# Shaping a minibinder against phosphoserine phosphatase

The target is a phosphoserine phosphatase from Micrococcales, or possibly one domain of it. The site is an exposed strand edge flanked by helices and loops.

Target sequence: MPDSPPAYDVAVSRLGPVPDTPAAPLVRRPEVLERTRAALAEGPPLLLTDVDSTLIEDEVIELLAAHAGKEDEVRAVTEAAMRGELDFAQSLHARVAVLEGLPVTVIDAVRAAVRVTPGAQELVDAVTAAGGVVGVVSGGFVEVVGPLAQTLRIHHAVANALEVTDGRLTGRVSGEVVDRAVKARVLRELAERHGIPPERTIAVGDGANDLDMLQAAGLGVAFAAKPALADRADVCLPGPRLDDLVELLGLPRAAR

Starting binder, 63 residues: MKKRKPRVRYSPDRGYLYEEIDEDGEPVLEVAFKSFESLEKFVRNFLKEKLSEEEIEELLKQR

The two are predicted to dock like this:
């Protein structure tokens, strides 16, 4: 008898091939892109982006694990999540638990090691010059995300917090988990706060945890993304540069 | 760079918020907590090298 694919590996969700490394931006929904470009002629954008593997080239929790020699433990949790044994919050909590006991100074080393994605500053500056607002919303940690956002002149940052006691990580998250639903809510809240209608909102991400945010935005952009997100985005940017989005949106580049 | 000022407040939609406010009065950083105890523990650790104990106590009274 024919096998049914697993729920998370359903072939029907593949509406066409997504190359591993596309040569150029893939506009999956040209009518949506054209509506966004037209709306941007009427007023400023809101851009909301994920951090890990989007605004930066790294995954912060993997960098923390590597500094601790705990890569195998984090990989085991990641594999359990991929088998559907853990949801996002459970996966985050389990991966953070691996970090228990690490000196908080490891965060300083990871912060110094983070690689900003090429073109990230240019994108932020172009949106800002257009009178827009740039935010980041991350399942990562405020101890890295906060300084990163400040350096890049990003207008708003939402992240998780790591619990610290006596100079060491406790292995627990101490703030609200920033999951799919939170990311979408942040998009709507920032748009309302700044008087930006949904059609002038743009969301950028790379993974399944960004899906609700991309779908809530006027334009959903998958950046160097995993197929689960790329197959659902309005536009796919292959990377490595984030400022390819500036051209796609028709925004002038900021003067330097 | 720009100075950022910490703020603590309550939001019915988000719970207890730790925020940092820029020189223009805009919140530029936000972390949400479901309980005041979680917020307090975070603030005391996160700001202990940046604020005096008196300043931390004053911040925590703003909720």
């Amino acid at each position: 008898m024919p096998d049914s694919p697993p729920a998370y590996d359903v072939a029907v969700s593949r509406l066409g091939p997504v190359p591993d490394t596309p040569a150029a931006p893939l506009v999956r929904r040209p009518e949506v892109l054209e509506r966004t470009r037209a709306a941007l002629a009427e007023g400023p954008p809101l851009l909301l982006t994920d951090v890990d593997s989007t605004l930066i080239e790294d995954e912060v929790i993997e960098l923390l694990a590597a500094h601790a020699g705990k890569e195998d433990e984090v990989r085991a949790v990641t594999e359990a999540a991929m088998r559907g044994e853990l949801d996002f919050a459970q996966s985050l909590h389990a991966r953070v638990a691996v970090l228990e006991g690490l000196p908080v100074t490891v965060i300083d080393a990871v912060r110094a090691a983070v690689r900003v994605t090429p073109g990230a500053q240019e994108l932020v500056d172009a949106v800002t010059a257009a009178g827009g607002v740039v935010g980041v919303v991350s399942g990562g940690f405020v101890e890295v995300v906060g300084p990163l956002a400040q350096t890049l002149r990003i207008h708003h940052a939402v992240a998780n917090a790591l619990e610290v006691t006596d100079g060491r990580l406790t292995g627990r998250v101490s703030g609200e988990v920033v999951d799919r639903a939170v990311k979408a809510r942040v998009l709507r809240e920032l748009a309302e706060r700044h008087g930006i209608p949904p059609e002038r909102t743009i969301a950028v991400g790379d993974g399944a945890n960004d899906l609700d945010m991309l779908q809530a935005a006027g334009l959903g952009v998958a950046f160097a993304a995993k197929p689960a997100l790329a197959d659902r985005a309005d536009v796919c940017l292959p990377g490595p540069r984030l400022d390819d989005l500036v051209e796609l949106l028709g925004l002038p580049r900021a003067a330097r | 760079m720009k100075k950022r000022k910490p703020r603590v407040r309550y939001s019915p939609d988000r719970g207890y918020l730790y925020e940092e406010i820029d020189e223009d009065g805009e919140p530029v950083l936000e972390v949400a907590f479901k309980s005041f105890e979680s917020l307090e523990k975070f603030v005391r650790n996160f700001l202990k090298e940046k604020l005096s104990e008196e300043e931390i106590e004053e911040l925590l009274k703003q909720r």

Everything said here about binding, structures and outcomes alike, is computed rather than measured.

The binder's third strand pairs with the target's backbone at Ala157 and Glu176. Binder residues Leu29, Val31 and Phe42 gather around the target's Val142, while the binder's first helix meets the target loop from Glu163 to Thr165. Throughout, residues numbered up to 63 are the binder's, and higher numbers are the target's. Each round starts from, and is compared with, the best design so far.

## Round 1

With aspartate in place of Asn45, in the first helix, predicted affinity rises, and the substitution is kept. Either side chain rests on the target's Val164, so local contacts do not explain the gain. Elsewhere, Val31 gains packing on Ala159 and Asn160, Phe46 reaches Val142, and Arg14 loses a salt bridge to Glu176.

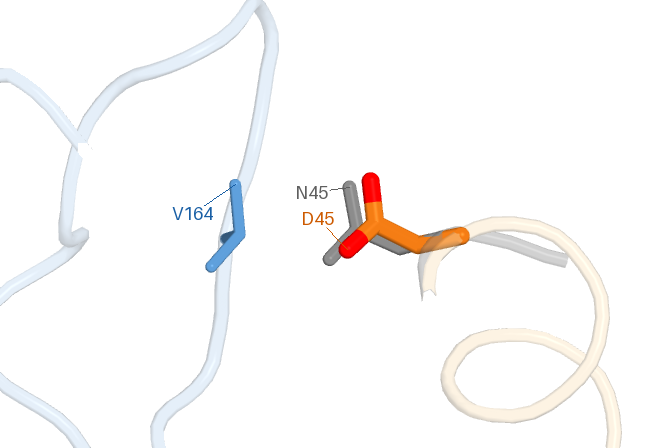
Aspartate (orange) in place of Asn45 (gray), beside the target's Val164 (blue). In every panel, a dashed line is a polar contact in that particular model; the discussion ignores those that don't recur across predictions.

## Round 2

Isoleucine goes in place of both Arg14, in the second strand, and Glu30, in the third. Predicted affinity falls sharply. Ile30 preserves the strand pairing, but the salt bridges from Arg14 to Glu189 and from Glu30 to Arg193 disappear, and the binder shifts. Lost charge pairing may be responsible, though neither substitution is tested alone.

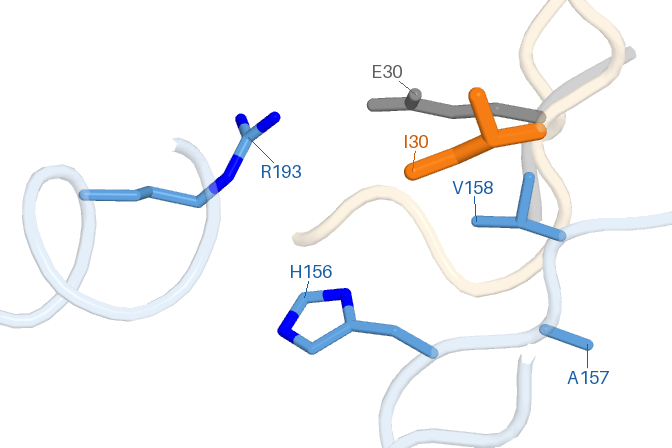
Isoleucine in place of Glu30, near target Val158 and Arg193.

## Round 3

This round puts lysine in place of Met1, phenylalanine in place of Leu29, asparagine in place of Ser38 and leucine in place of Phe42. Predicted affinity falls steeply, and the binder cannot be placed reliably. Leu29 and Phe42 both cover the target's Val142 in the parent, so a disturbed hydrophobic cluster is one possible cause.

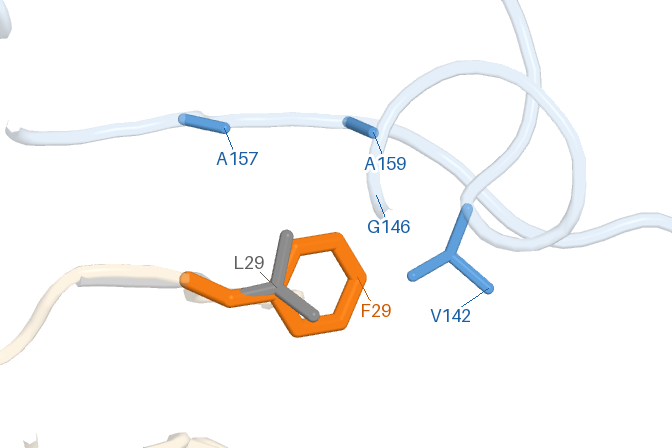
Phenylalanine in place of Leu29, overlaid on the earlier pose near target Val142 and Ala157.

## Round 4

With histidine in place of Arg4, alanine in place of Val28, asparagine in place of Asp45 and tyrosine in place of Phe46, predicted affinity rises. All four carry forward, undoing round 1.

His4 still lies against the target's Gln150, and Asn45 against Val164. Ala28 gives up packing on His155 but keeps its backbone bond to Ala157. Tyr46 touches Glu143 as well as Val142, and Lys41 regains a salt bridge to Glu163. No single substitution can take the credit.

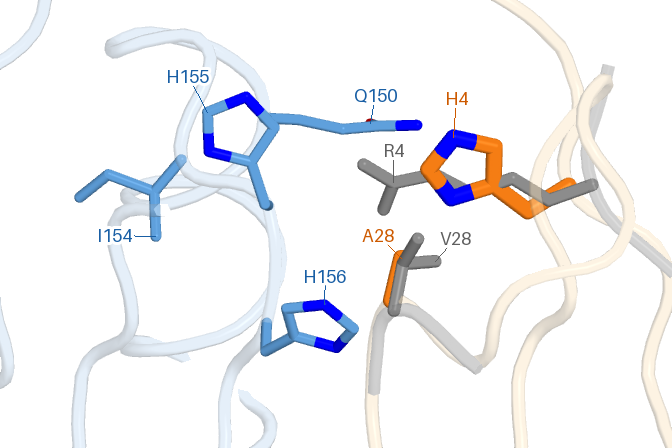
Alanine in place of Val28 and histidine in place of Arg4, with target Gln150 and His155.

## Round 5

Serine in place of Ala32 and methionine in place of Lys41 bring a large fall in predicted affinity. Ser32 keeps its backbone bond to the target's Glu176 but stops packing there. In the helix, methionine still lies against Glu163, but without lysine's charged amine it loses that salt bridge and the hydrogen bond to Thr165.

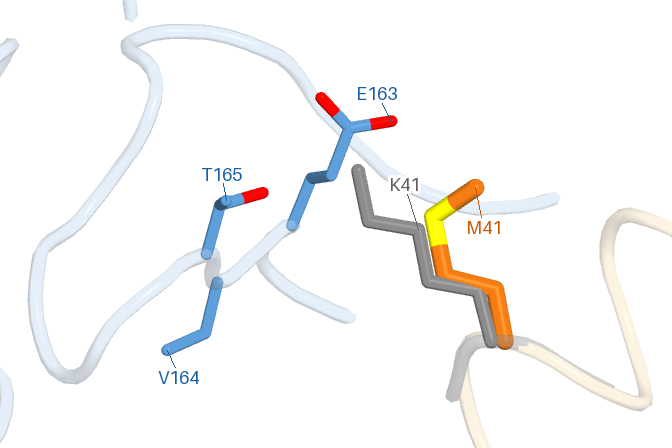
Methionine in place of Lys41, beside target Glu163 and Thr165.

## Round 6

Arginine in place of Lys2 leaves predicted affinity about level and is not kept. A glancing contact with the target's Gln150 becomes a hydrogen bond to its backbone. Such a bond may be worth little in a terminal loop, where water competes for it.

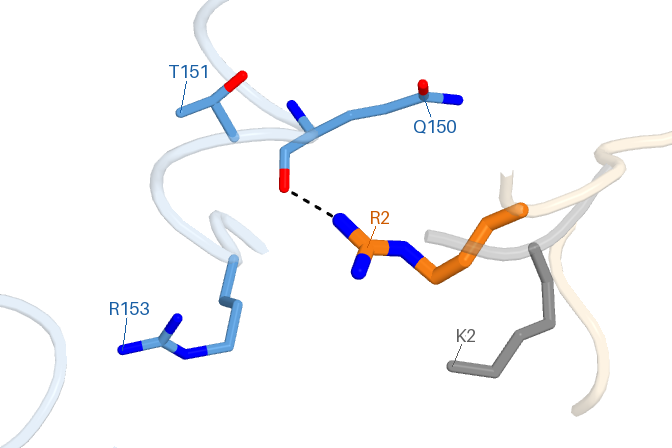
Arginine in place of Lys2, near target Gln150.

## Round 7

With methionine in place of Leu29, predicted affinity falls. From the third strand, leucine touches both Val142 and Ala157 on the target, whereas methionine keeps only Val142. Both are hydrophobic, so leucine's branched shape probably makes the difference.

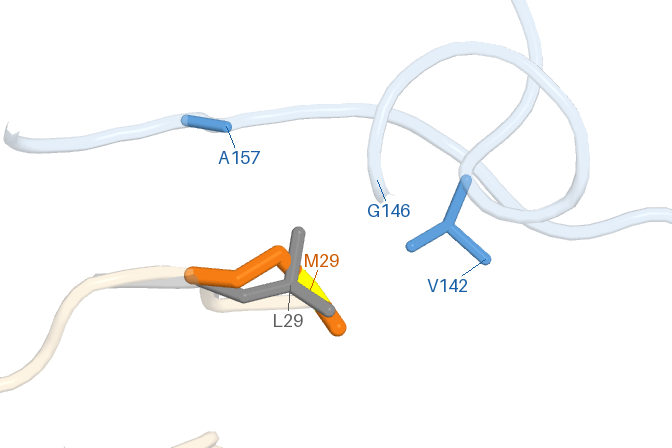
Methionine in place of Leu29, with target Val142 and Ala157.

## Round 8

Threonine in place of Leu29 makes predicted affinity fall sharply. It only grazes the target's Val142 and Ala157, where leucine sits firmly. Shorter and partly polar, threonine probably leaves this nonpolar patch poorly covered.

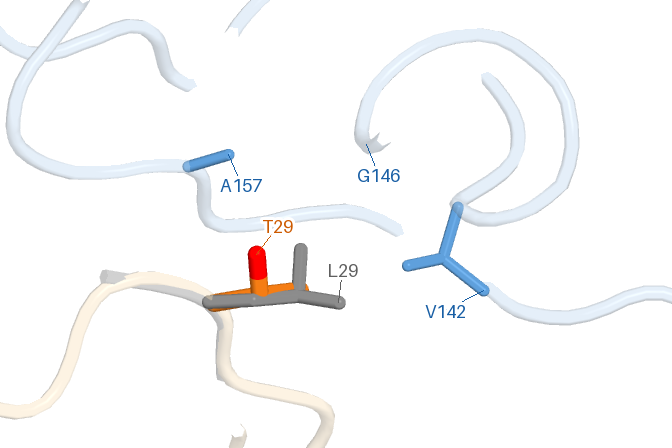
Threonine in place of Leu29, with target Val142 and Ala157.

## Round 9

Leucine goes in place of Ala32 and glutamine in place of Lys41, and predicted affinity falls a long way. Leu32 keeps the backbone bond to the target's Glu176 but loses the packing. Gln41 bonds to the backbone of Val164, abandoning Glu163 and Thr165. As in round 5, both positions lose contacts, so their effects cannot be separated.

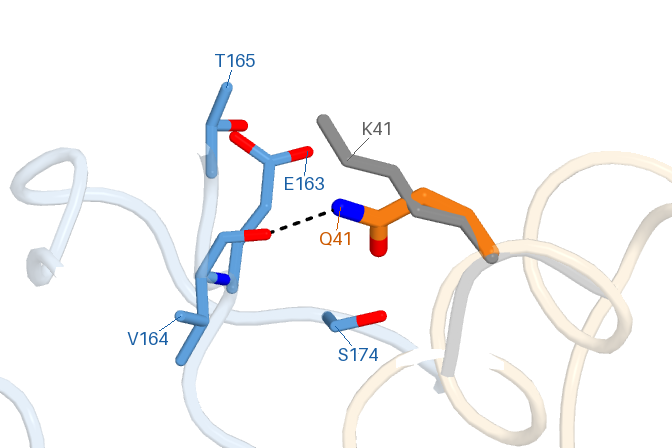
Glutamine in place of Lys41, near target Glu163, Val164 and Thr165.

## Round 10

The substitutions are glutamine in place of Glu26, aspartate in place of Glu30, isoleucine in place of Val31 and phenylalanine in place of Lys41. Predicted affinity falls heavily, with no dependable binding arrangement. Phenylalanine cannot reproduce lysine's polar bonds to the target's Glu163 and Thr165, but changes in the pairing strand could also contribute.

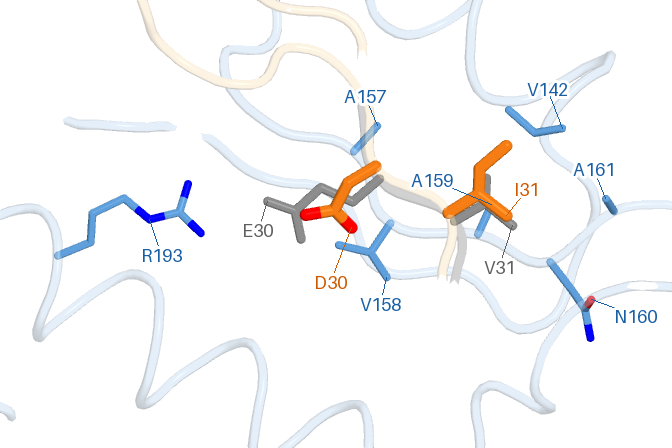
Aspartate in place of Glu30 and isoleucine in place of Val31, overlaid on the earlier pose near target Val158 and Ala159.

## Round 11

With proline in place of Ala32 and aspartate in place of Glu49, predicted affinity holds roughly steady, and neither is kept. Proline retains both the packing and the backbone bond with the target's Glu176. Having no amide hydrogen, it presumably bonds through its carbonyl. Position 49, in the helix, makes no lasting target contact either way.

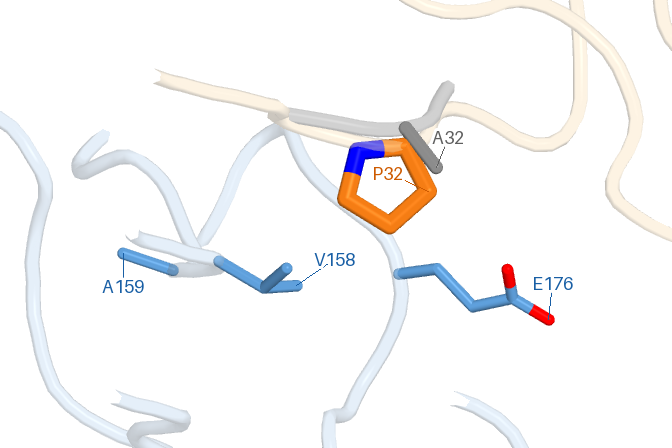
Proline in place of Ala32, beside target Val158 and Glu176.

## Round 12

Here tyrosine stands in place of His4, valine in place of Arg14, tryptophan in place of Leu29 and valine in place of Asn45. Predicted affinity falls sharply, and the binder's position becomes uncertain. Val14 cannot form a salt bridge with the target's Glu189, and Trp29 may be too bulky for the patch at Val142.

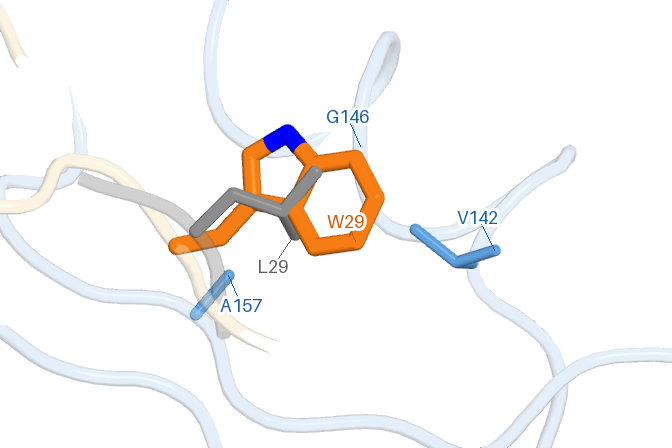
Tryptophan in place of Leu29, overlaid on the earlier pose near target Val142 and Ala157.

## Round 13

This variant has lysine in place of Arg14, valine in place of Leu29, histidine in place of Phe33 and isoleucine in place of Lys41. Its predicted affinity falls. Val29 scarcely reaches the target's Val142 and Ala157, and Ile41 loses the bonds to Glu163 and Thr165. Lys14 preserves the Glu189 salt bridge, however, and new hydrogen bonds join His33 to Ser174 and Asn45 to the Val164 backbone, perhaps cushioning the loss.

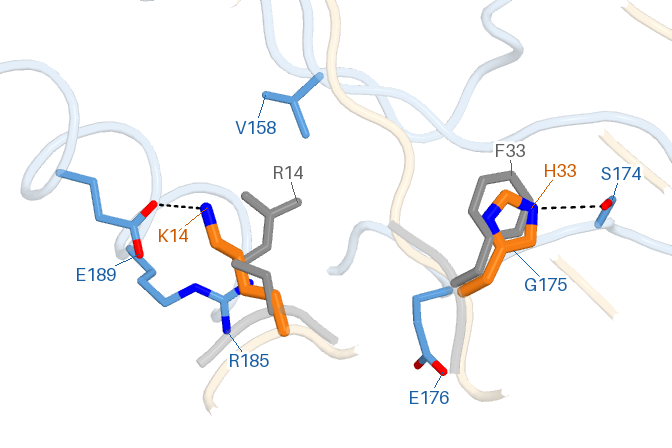
Histidine in place of Phe33 and lysine in place of Arg14, with target Ser174 and Glu189.

## Round 14

Serine in place of Val31 and alanine in place of Ser38 produce a steep fall in predicted affinity. Ser31 trades valine's packing on the target's Val142, Ala159 and Asn160 for a hydrogen bond to the Ala159 backbone. Position 38 only brushes Ser174 either way, so the lost packing is the likelier cause.

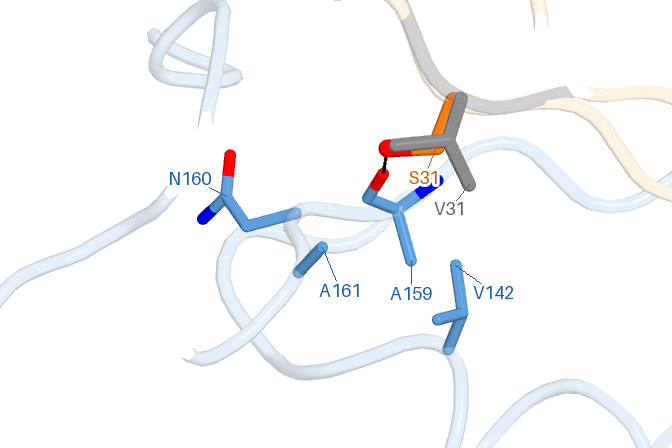
Serine in place of Val31, among target Val142, Ala159 and Asn160.

## Round 15

With glutamine in place of Arg14, predicted affinity falls. The neutral side chain loses the salt bridge to the target's Glu189, and the neighbouring binder strand loses contacts with Ala159 and Asn160. Arginine's attraction to Glu189 apparently outweighs any repulsion from nearby Arg185.

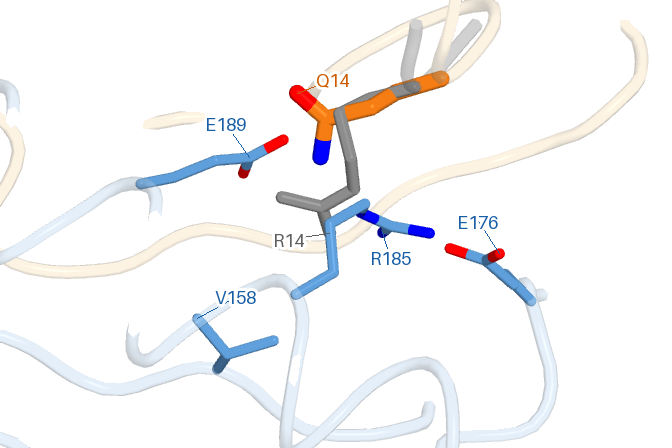
Glutamine in place of Arg14, near target Arg185 and Glu189.

## Round 16

Isoleucine goes in place of Glu30 and phenylalanine in place of Ala32. Predicted affinity rises, and both carry forward. Each now packs against the target's Val158 while keeping its backbone bonds, and Phe32 still rests on Glu176. The binder's Glu26 also gains a salt bridge to Arg193.

Covering Val158 with nonpolar side chains plausibly helps, though the credit belongs to the pair. Ile30 also appears in round 2, which suggests that losing Arg14 matters more there.

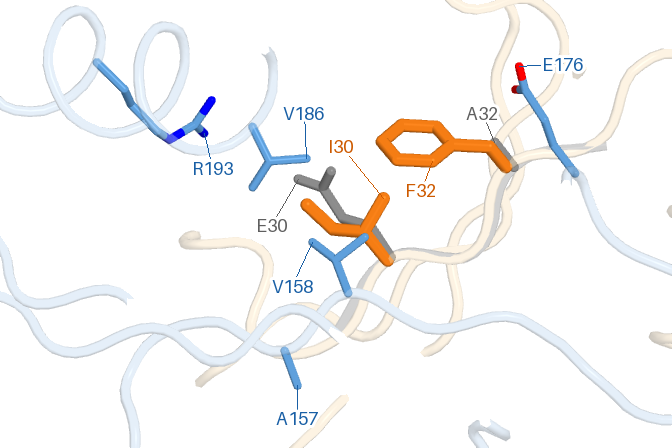
Isoleucine in place of Glu30 and phenylalanine in place of Ala32, with target Val158 and Glu176.

## Round 17

With tryptophan in place of Leu29 as the only substitution, predicted affinity falls drastically. No trustworthy complex emerges, so the new contacts are unknown. The large, rigid ring probably cannot fit where leucine meets the target's Val142 and Ala157.

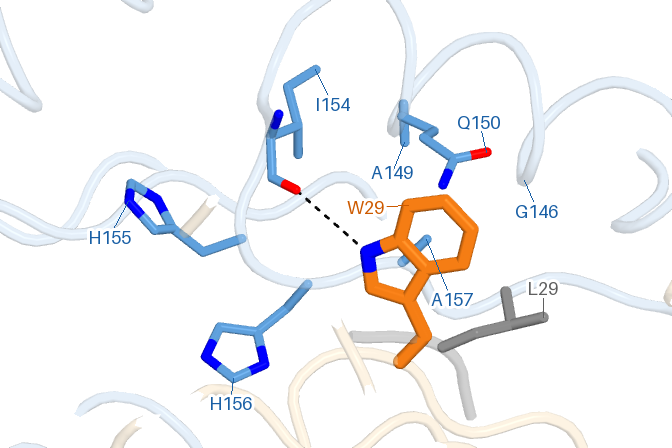
Tryptophan in place of Leu29, with target Gly146, Gln150 and Ala157.

## Round 18

This round combines tryptophan in place of Arg14, methionine in place of Ile30, tyrosine in place of Val31 and arginine in place of Lys41. Predicted affinity falls greatly, leaving the binder without a reliable placement. Losing the charge that pairs with the target's Glu189, or crowding Val142 with tyrosine, could each contribute.

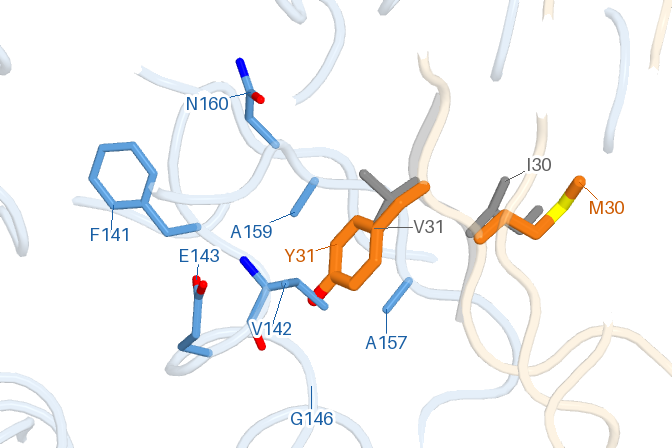
Tyrosine in place of Val31 and methionine in place of Ile30, overlaid on the earlier pose near target Val142 and Ala157.

## The resulting design

The best design overall comes from round 16: MKKHKPRVRYSPDRGYLYEEIDEDGEPALIVFFKSFESLEKFVRNYLKEKLSEEEIEELLKQR

It differs from the start by His4, Ala28 and Tyr46 from round 4, and Ile30 and Phe32 from round 16. Its predicted affinity is far higher, and its interface is modelled with confidence.

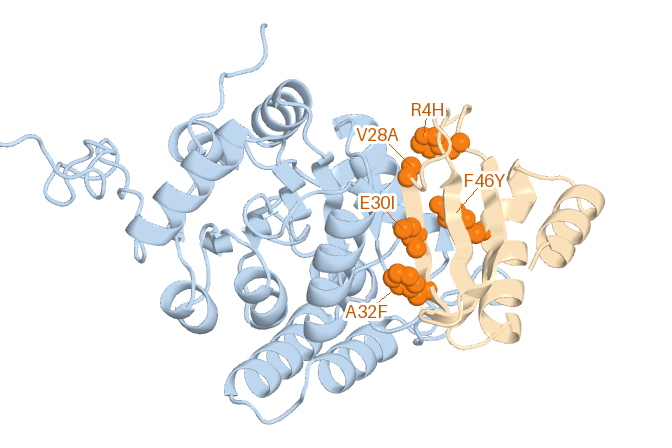
The final complex, with the target pale blue, the binder pale orange and side chains that differ from the start as orange spheres.

## What this target wants from a binder

The predictions favor a strand that pairs with the target's backbone at Ala157, Ala159 and Glu176 and carries well-fitted nonpolar side chains. On one face, binder Leu29 and Val31 join Phe42 from the helix around Val142. Leucine at 29 is the clearest preference, since methionine, threonine and tryptophan each lower predicted affinity alone. On the other face, Ile30 and Phe32 are favored together over Val158.

Around this core, the predictions favor a positive charge at binder position 14, facing the target's Glu189. Lysine at 41, reaching Glu163 and Thr165, also appears preferred, although it is never changed alone.

They disfavor removing those charges, shrinking or enlarging Leu29, and trading the packing of Val31 for a small polar side chain. An extra hydrogen bond from the binder's terminal loop offers no clear predicted gain.